User: The target is hydrogenase maturation factor HypA from a Candidatus Bathyarchaeota archaeon.

Target sequence: MLHEFSTAQTIIETIIKVAEKHNAKCVTEVNLEIGALTLLNIEQLTFSLKVLSEKTIVEGAKFKINYTPVKLKCLKCGYENIVKAEELNYEWPEFVFQFKCLKCGSKEVEAVEGKSCIIKDIKIKV

Starting binder: QELRIRMRIRFRFEESNLNKKEKKKKRKLEFSLFLPAIESADFAVESDGNSGYGKTEELVLFIN

In silico complex, binder last:
Amino acid sequence: MLHEFSTAQTIIETIIKVAEKHNAKCVTEVNLEIGALTLLNIEQLTFSLKVLSEKTIVEGAKFKINYTPVKLKCLKCGYENIVKAEELNYEWPEFVFQFKCLKCGSKEVEAVEGKSCIIKDIKIKV
Amino acid sequence: QELRIRMRIRFRFEESNLNKKEKKKKRKLEFSLFLPAIESADFAVESDGNSGYGKTEELVLFIN
Repeated sequence: MLHEFSTAQTIIETIIKVAEKHNAKCVTEVNLEIGALTLLNIEQLTFSLKVLSEKTIVEGAKFKINYTPVKLKCLKCGYENIVKAEELNYEWPEFVFQFKCLKCGSKEVEAVEGKSCIIKDIKIKV
Repeated sequence: QELRIRMRIRFRFEESNLNKKEKKKKRKLEFSLFLPAIESADFAVESDGNSGYGKTEELVLFIN
């Protein structure tokens, strides 16, 4: 709840600043990609976005939100692999997300994608 | 007129750099540990059905 609400607030404030810079009368669509490792729940994020958009130029906008899968890179051998969002359980403790390289078995693995939230685009009426 | 603004504003959720031993603690998964920061921004402006590009560097300065 608080994680999603704080993130949604940042997103709405950013969208408003961009939309106002482009002389928008309103925002009609928002397209987001949510990294699976951000541990953001899409349903809770969507609710927070709708609440925070009320009485702003973003009110009533359609929110398109998708997960970005995790991309892992082995720091020892360089092998990369993808972990899909549905393979993660947000109720698991952090230590359960310790990944191993599928090629060499090293635990020295870095997530190079999946830790970000991205505002891809918006549609505005001018 | 309706426009599509491609911005690709990335908010990276990073752990604190205060102490690496502390990153083993569950504090990193609590609300206060995932602080969004703008990592990069690209944008282009598209009219409905057509595309065009705006200036991406201005957007980065404008946001933070």

Advisor: All structures and binding effects here are computed predictions, not measurements.

User: My colleague thinks F31I, in the binder's helix, weakens binding. Does it?

Advisor: No, predicted binding is comparable. Neither version docks convincingly, so this says little about the position. The starting design remains the incumbent, the best so far.

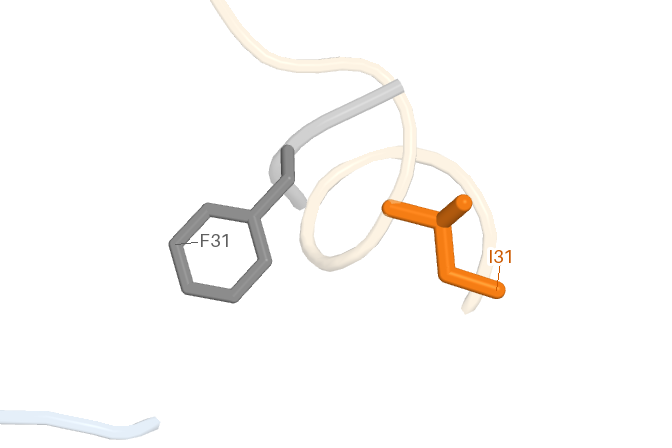
F31I, with the old binder overlaid on the new pose and no target residue close enough to draw; close-ups show old side chains gray, new ones orange and target residues blue. Only one of the repeated predictions is pictured each time, with dashes for its possible hydrogen bonds; the text goes by what most predictions agree on, which may be fewer bonds.

User: Does Q1F/M7Y make a better binder?

Advisor: No, it is predicted to be worse. It adds aromatics to the first strand and following loop, but without a reliable pose neither can be singled out.

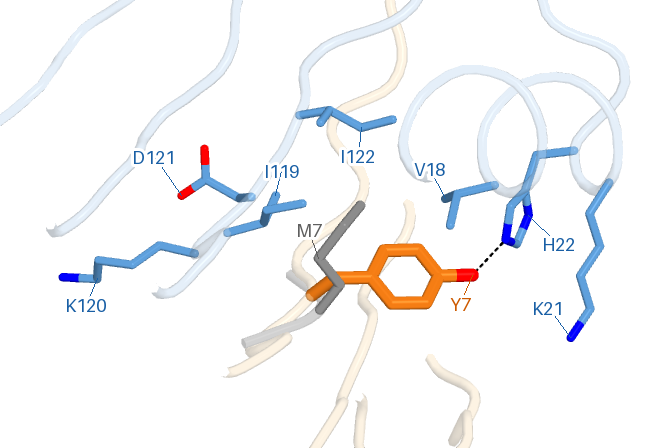
M7Y with target residues including Val18, His22 and Ile122.

User: Would R8M, in the second strand, change binding?

Advisor: Essentially no, by prediction. Removing this positive charge leaves the binder's placement uncertain.

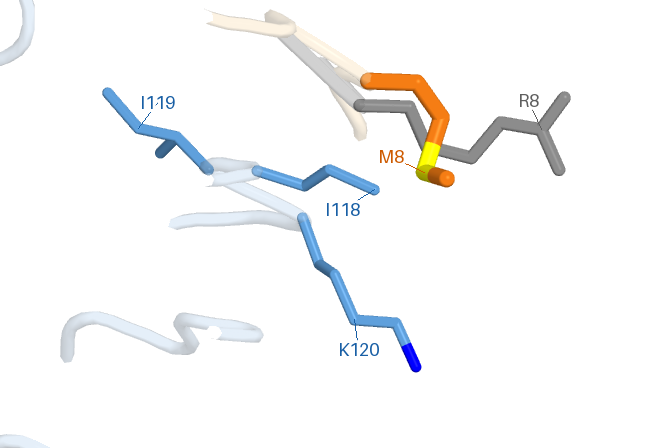
R8M with target Ile118, Ile119 and Lys120.

User: Does L29A damage the interface?

Advisor: No, predicted binding holds. The helix loses hydrophobic bulk, but there are no dependable contacts to compare.

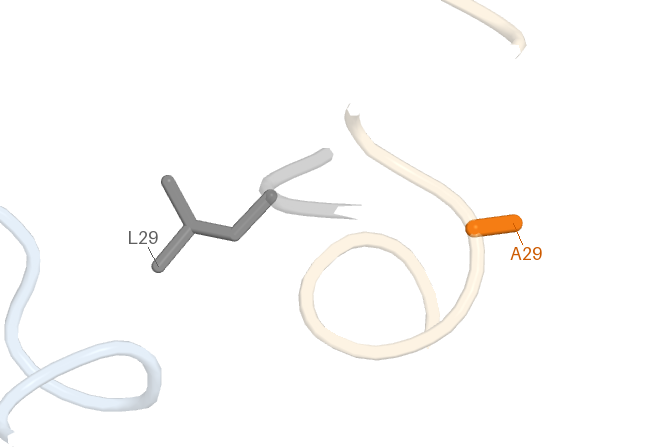
L29A, with the old binder overlaid on the new pose and no target residue nearby.

User: Is F13M, in the second strand, weaker, as my colleague suspects?

Advisor: No, it is expected to bind comparably. Trading a ring for a flexible hydrophobic chain still yields no settled pose.

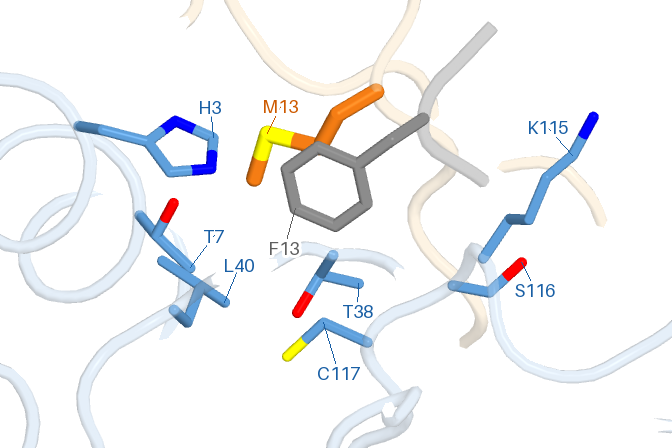
F13M with target residues including His3, Thr7 and Thr38.

User: Is I9K/F13H an improvement?

Advisor: No, the prediction is worse. Both substitutions make the second strand more polar, perhaps removing useful hydrophobic surface, though docking is too uncertain to tell.

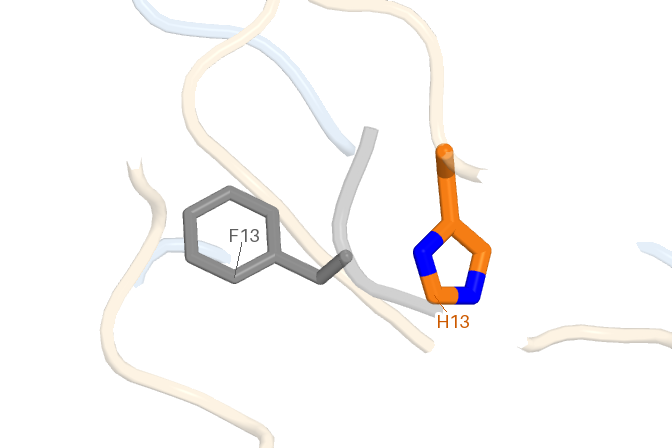
F13H, with the old binder overlaid on the new pose and no target residue nearby.

User: Would F11I bind any differently?

Advisor: Yes, more strongly in the prediction, and a credible pose emerges. Binder Ile11 packs against target Thr10 and Cys117 and forms a backbone hydrogen bond with Cys117. Beta-branched isoleucine favors strands and may fit better between the target's helix and strand. This mutant becomes the incumbent.

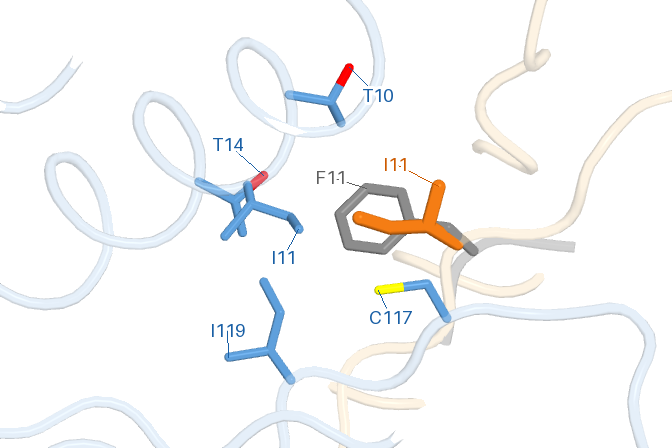
F11I with target residues including Thr10, Thr14 and Cys117.

User: Does adding R12E harm the interface?

Advisor: No, predicted binding benefits greatly. Either side chain only grazes target Lys115 and Ser116, but the pose shifts. Binder Arg8 now meets target Ile118, and Phe31 meets target Glu13 and Thr14, while binder Ile5 and Phe13 leave target Val18 and Leu40, respectively. Reversing the charge may relieve repulsion from Lys115, although no salt bridge appears. R12E is carried forward.

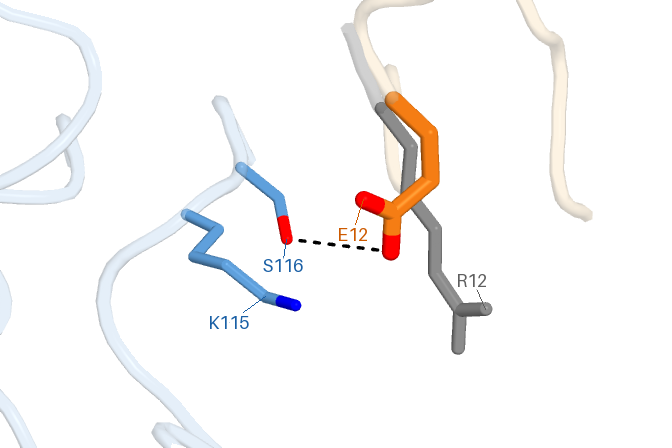
R12E with target Lys115 and Ser116.

User: My colleague expects R10S to bind more poorly than the incumbent. Do you agree?

Advisor: No, the two are predicted to be comparable. Binder Arg10 hydrogen-bonds to target Ser116 and rests against Ser116 and Ile118, whereas serine merely brushes that stretch. Those contacts seem dispensable, perhaps offset by binder Glu12 settling against Ser116. The incumbent stays.

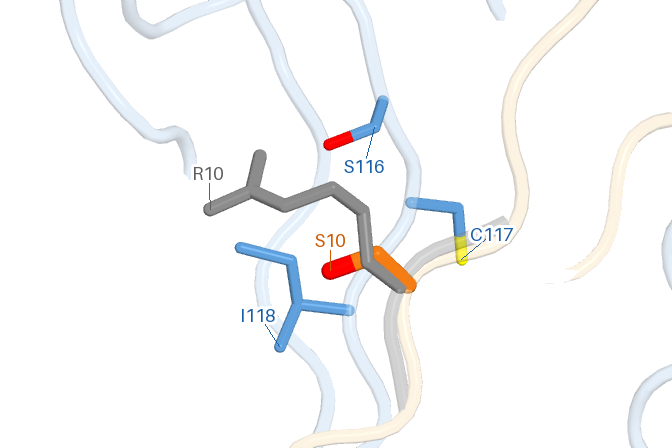
R10S with target Ser116, Cys117 and Ile118.

User: Does F31H make it a better binder?

Advisor: No, a far worse one by prediction. Binder Phe31 lies against Glu13 and Thr14 on the target's helix, while histidine hardly reaches Glu13. Binder Arg8 also loses target Ile118. The smaller, more polar ring probably covers this helix face poorly.

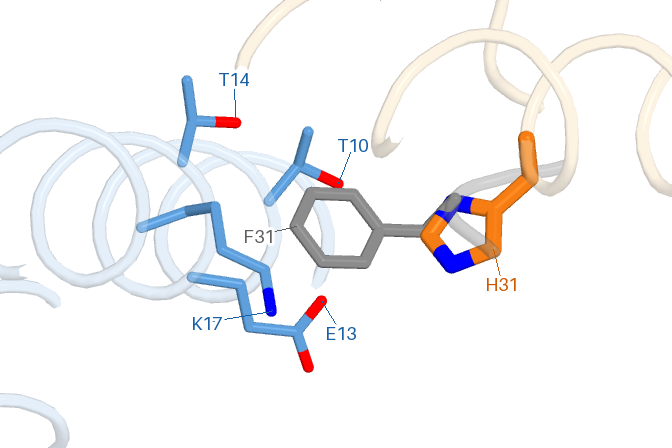
F31H with target Thr10, Glu13, Thr14 and Lys17.

User: Would F31L/E57P alter binding?

Advisor: Yes, it is modelled as weaker. Binder Leu31 keeps target Glu13 but loses Thr14, and binder Arg10 loses its hydrogen bond to target Ser116. Position 57 has no lasting target contact either way, but proline could disrupt its strand, so either substitution may be responsible.

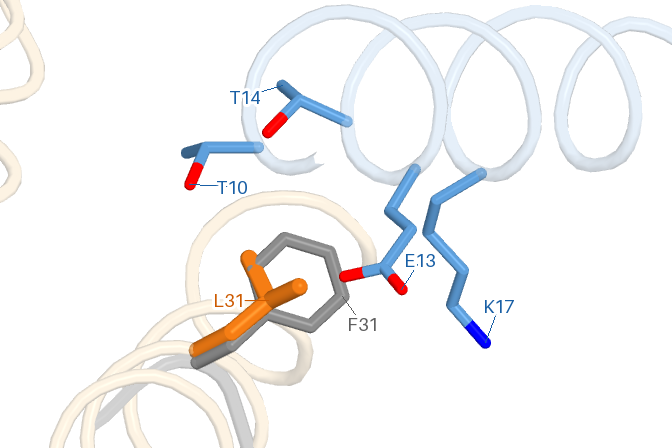
F31L with target Thr10, Glu13, Thr14 and Lys17.

User: Does K28R/L33K damage the interface?

Advisor: No, predicted binding benefits. Neither helix position touches the target consistently, before or after, so contacts do not explain the gain. An effect on the binder's own fold is possible, but neither substitution is tested alone. Both join the incumbent.

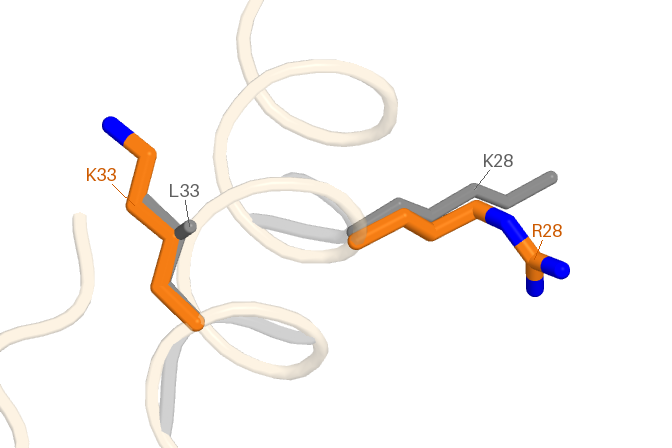
K28R/L33K, with no target residue close enough to draw.

User: Is my colleague right that F34L weakens binding?

Advisor: Yes, according to the prediction. Both side chains only skim target Thr14 from the binder's helix. Elsewhere, binder Arg8 gains backbone hydrogen bonds, but Arg6 loses its salt bridge to target Asp121 and Phe43 leaves target His22. The ring may help position the binder's other contacts.

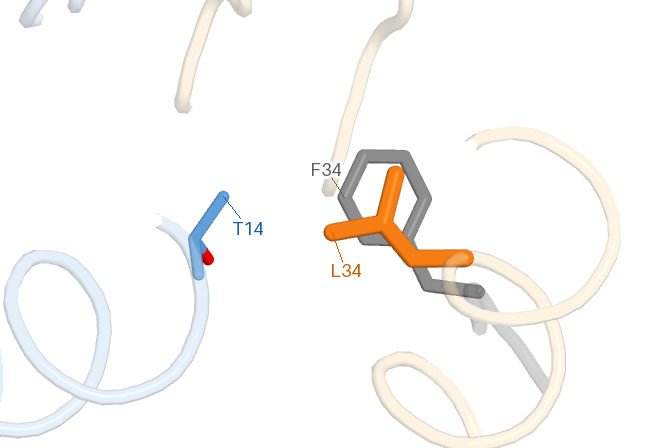
F34L with target Thr14.

User: Does I63M improve the binder?

Advisor: No, it is predicted to be much worse. In the fourth strand, Ile63 lightly touches target Thr7 and Thr10, while methionine packs against both and Ser6. However, binder Arg6, Phe13 and Phe43 lose their respective contacts with target Asp121, Ser116 and His22. The longer side chain may push the binder out of position.

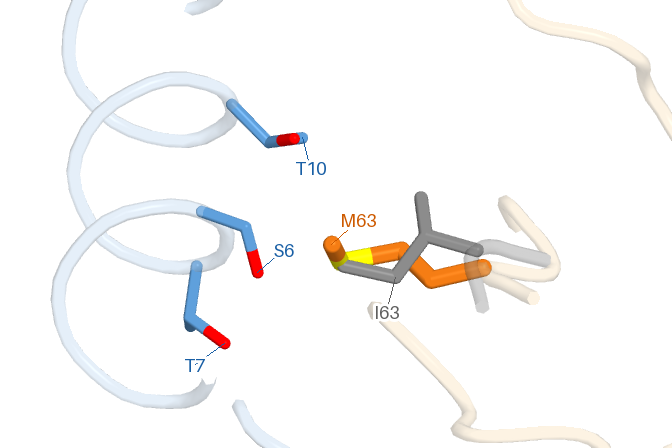
I63M with target Ser6, Thr7 and Thr10.

User: Would the reversion I11F bind differently?

Advisor: Yes, far more weakly in the prediction. Phenylalanine keeps the backbone bond to target Cys117 and additionally reaches target Thr10, Ile11, Thr14 and Ile119. Yet binder Arg8, Ile9 and Arg27 lose their packing against target Ile118, Ile119 and Ser6, respectively. As with F11I, this suggests the ring crowds a site that suits isoleucine.

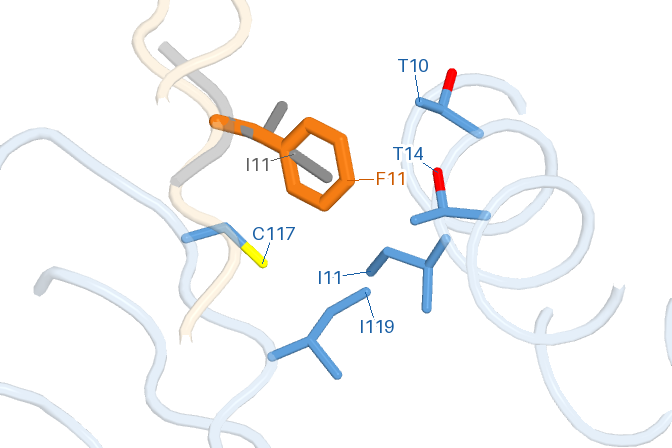
I11F with target Thr10, Ile11, Thr14, Cys117 and Ile119.

User: Does F34N hurt the interface?

Advisor: Yes, predicted binding suffers badly. Asparagine loses even the light touch on target Thr14. Binder Arg6 and Met7 both lose target Asp121, and Arg8 trades packing for backbone bonds. Together with F34L, this suggests a large hydrophobic residue here supports the binder's shape.

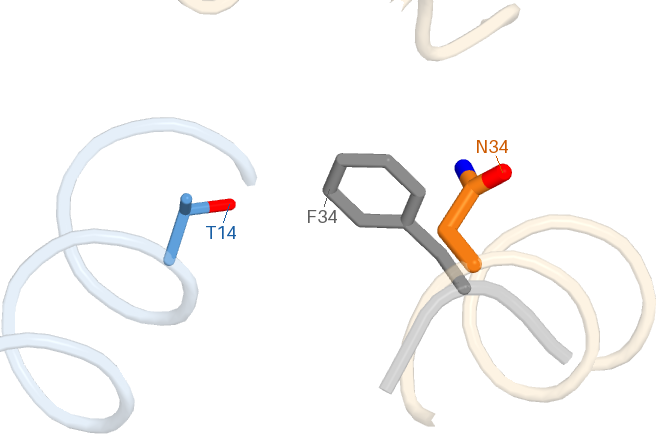
F34N with target Thr14.

User: Which design is best overall?

Advisor: The F11I/R12E/K28R/L33K mutant, which has a confidently modelled interface and far better predicted binding than the start.

Its sequence: QELRIRMRIRIEFEESNLNKKEKKKKRRLEFSKFLPAIESADFAVESDGNSGYGKTEELVLFIN

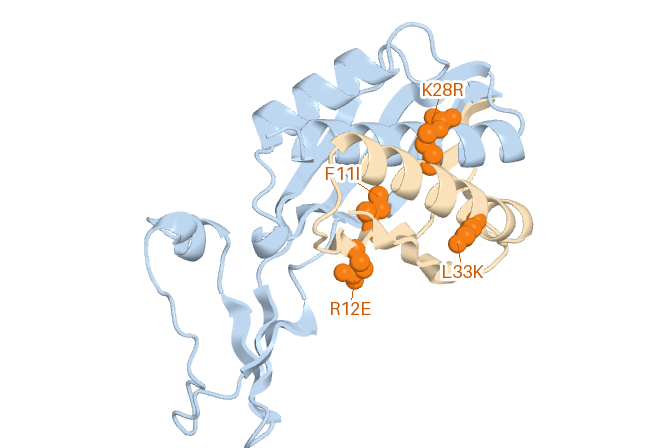
The final complex, with the target pale blue, the binder pale orange and side chains that differ from the start as orange spheres.

User: What does this target want from a binder?

Advisor: The predictions favor pairing backbone to backbone with the target's strand from Cys117 to Val126, through binder positions 1, 3, 5, 7, 9 and 11. Hydrophobic Leu3, Ile5, Met7 and Ile9 cover target Ile124, Ile122 and Ile119, while binder Phe13 reaches target His3, Thr7 and Thr38. Complementary charges line this pairing: binder Glu2 meets target Lys123, Arg4 meets target Glu29 and Asp121, and Arg6 also meets Asp121. Many of these contacts are untested by substitution.

The clearest predicted preferences in the binder are isoleucine at 11, glutamate over arginine at 12, phenylalanine at 31 against the target's helix, and phenylalanine at 34. The Arg28/Lys33 pair is favored for unclear reasons, and position 10 tolerates serine. The predictions disfavor small or polar replacements at 31 and 34, as well as phenylalanine at 11 or methionine at 63, where extra local contacts come with losses elsewhere.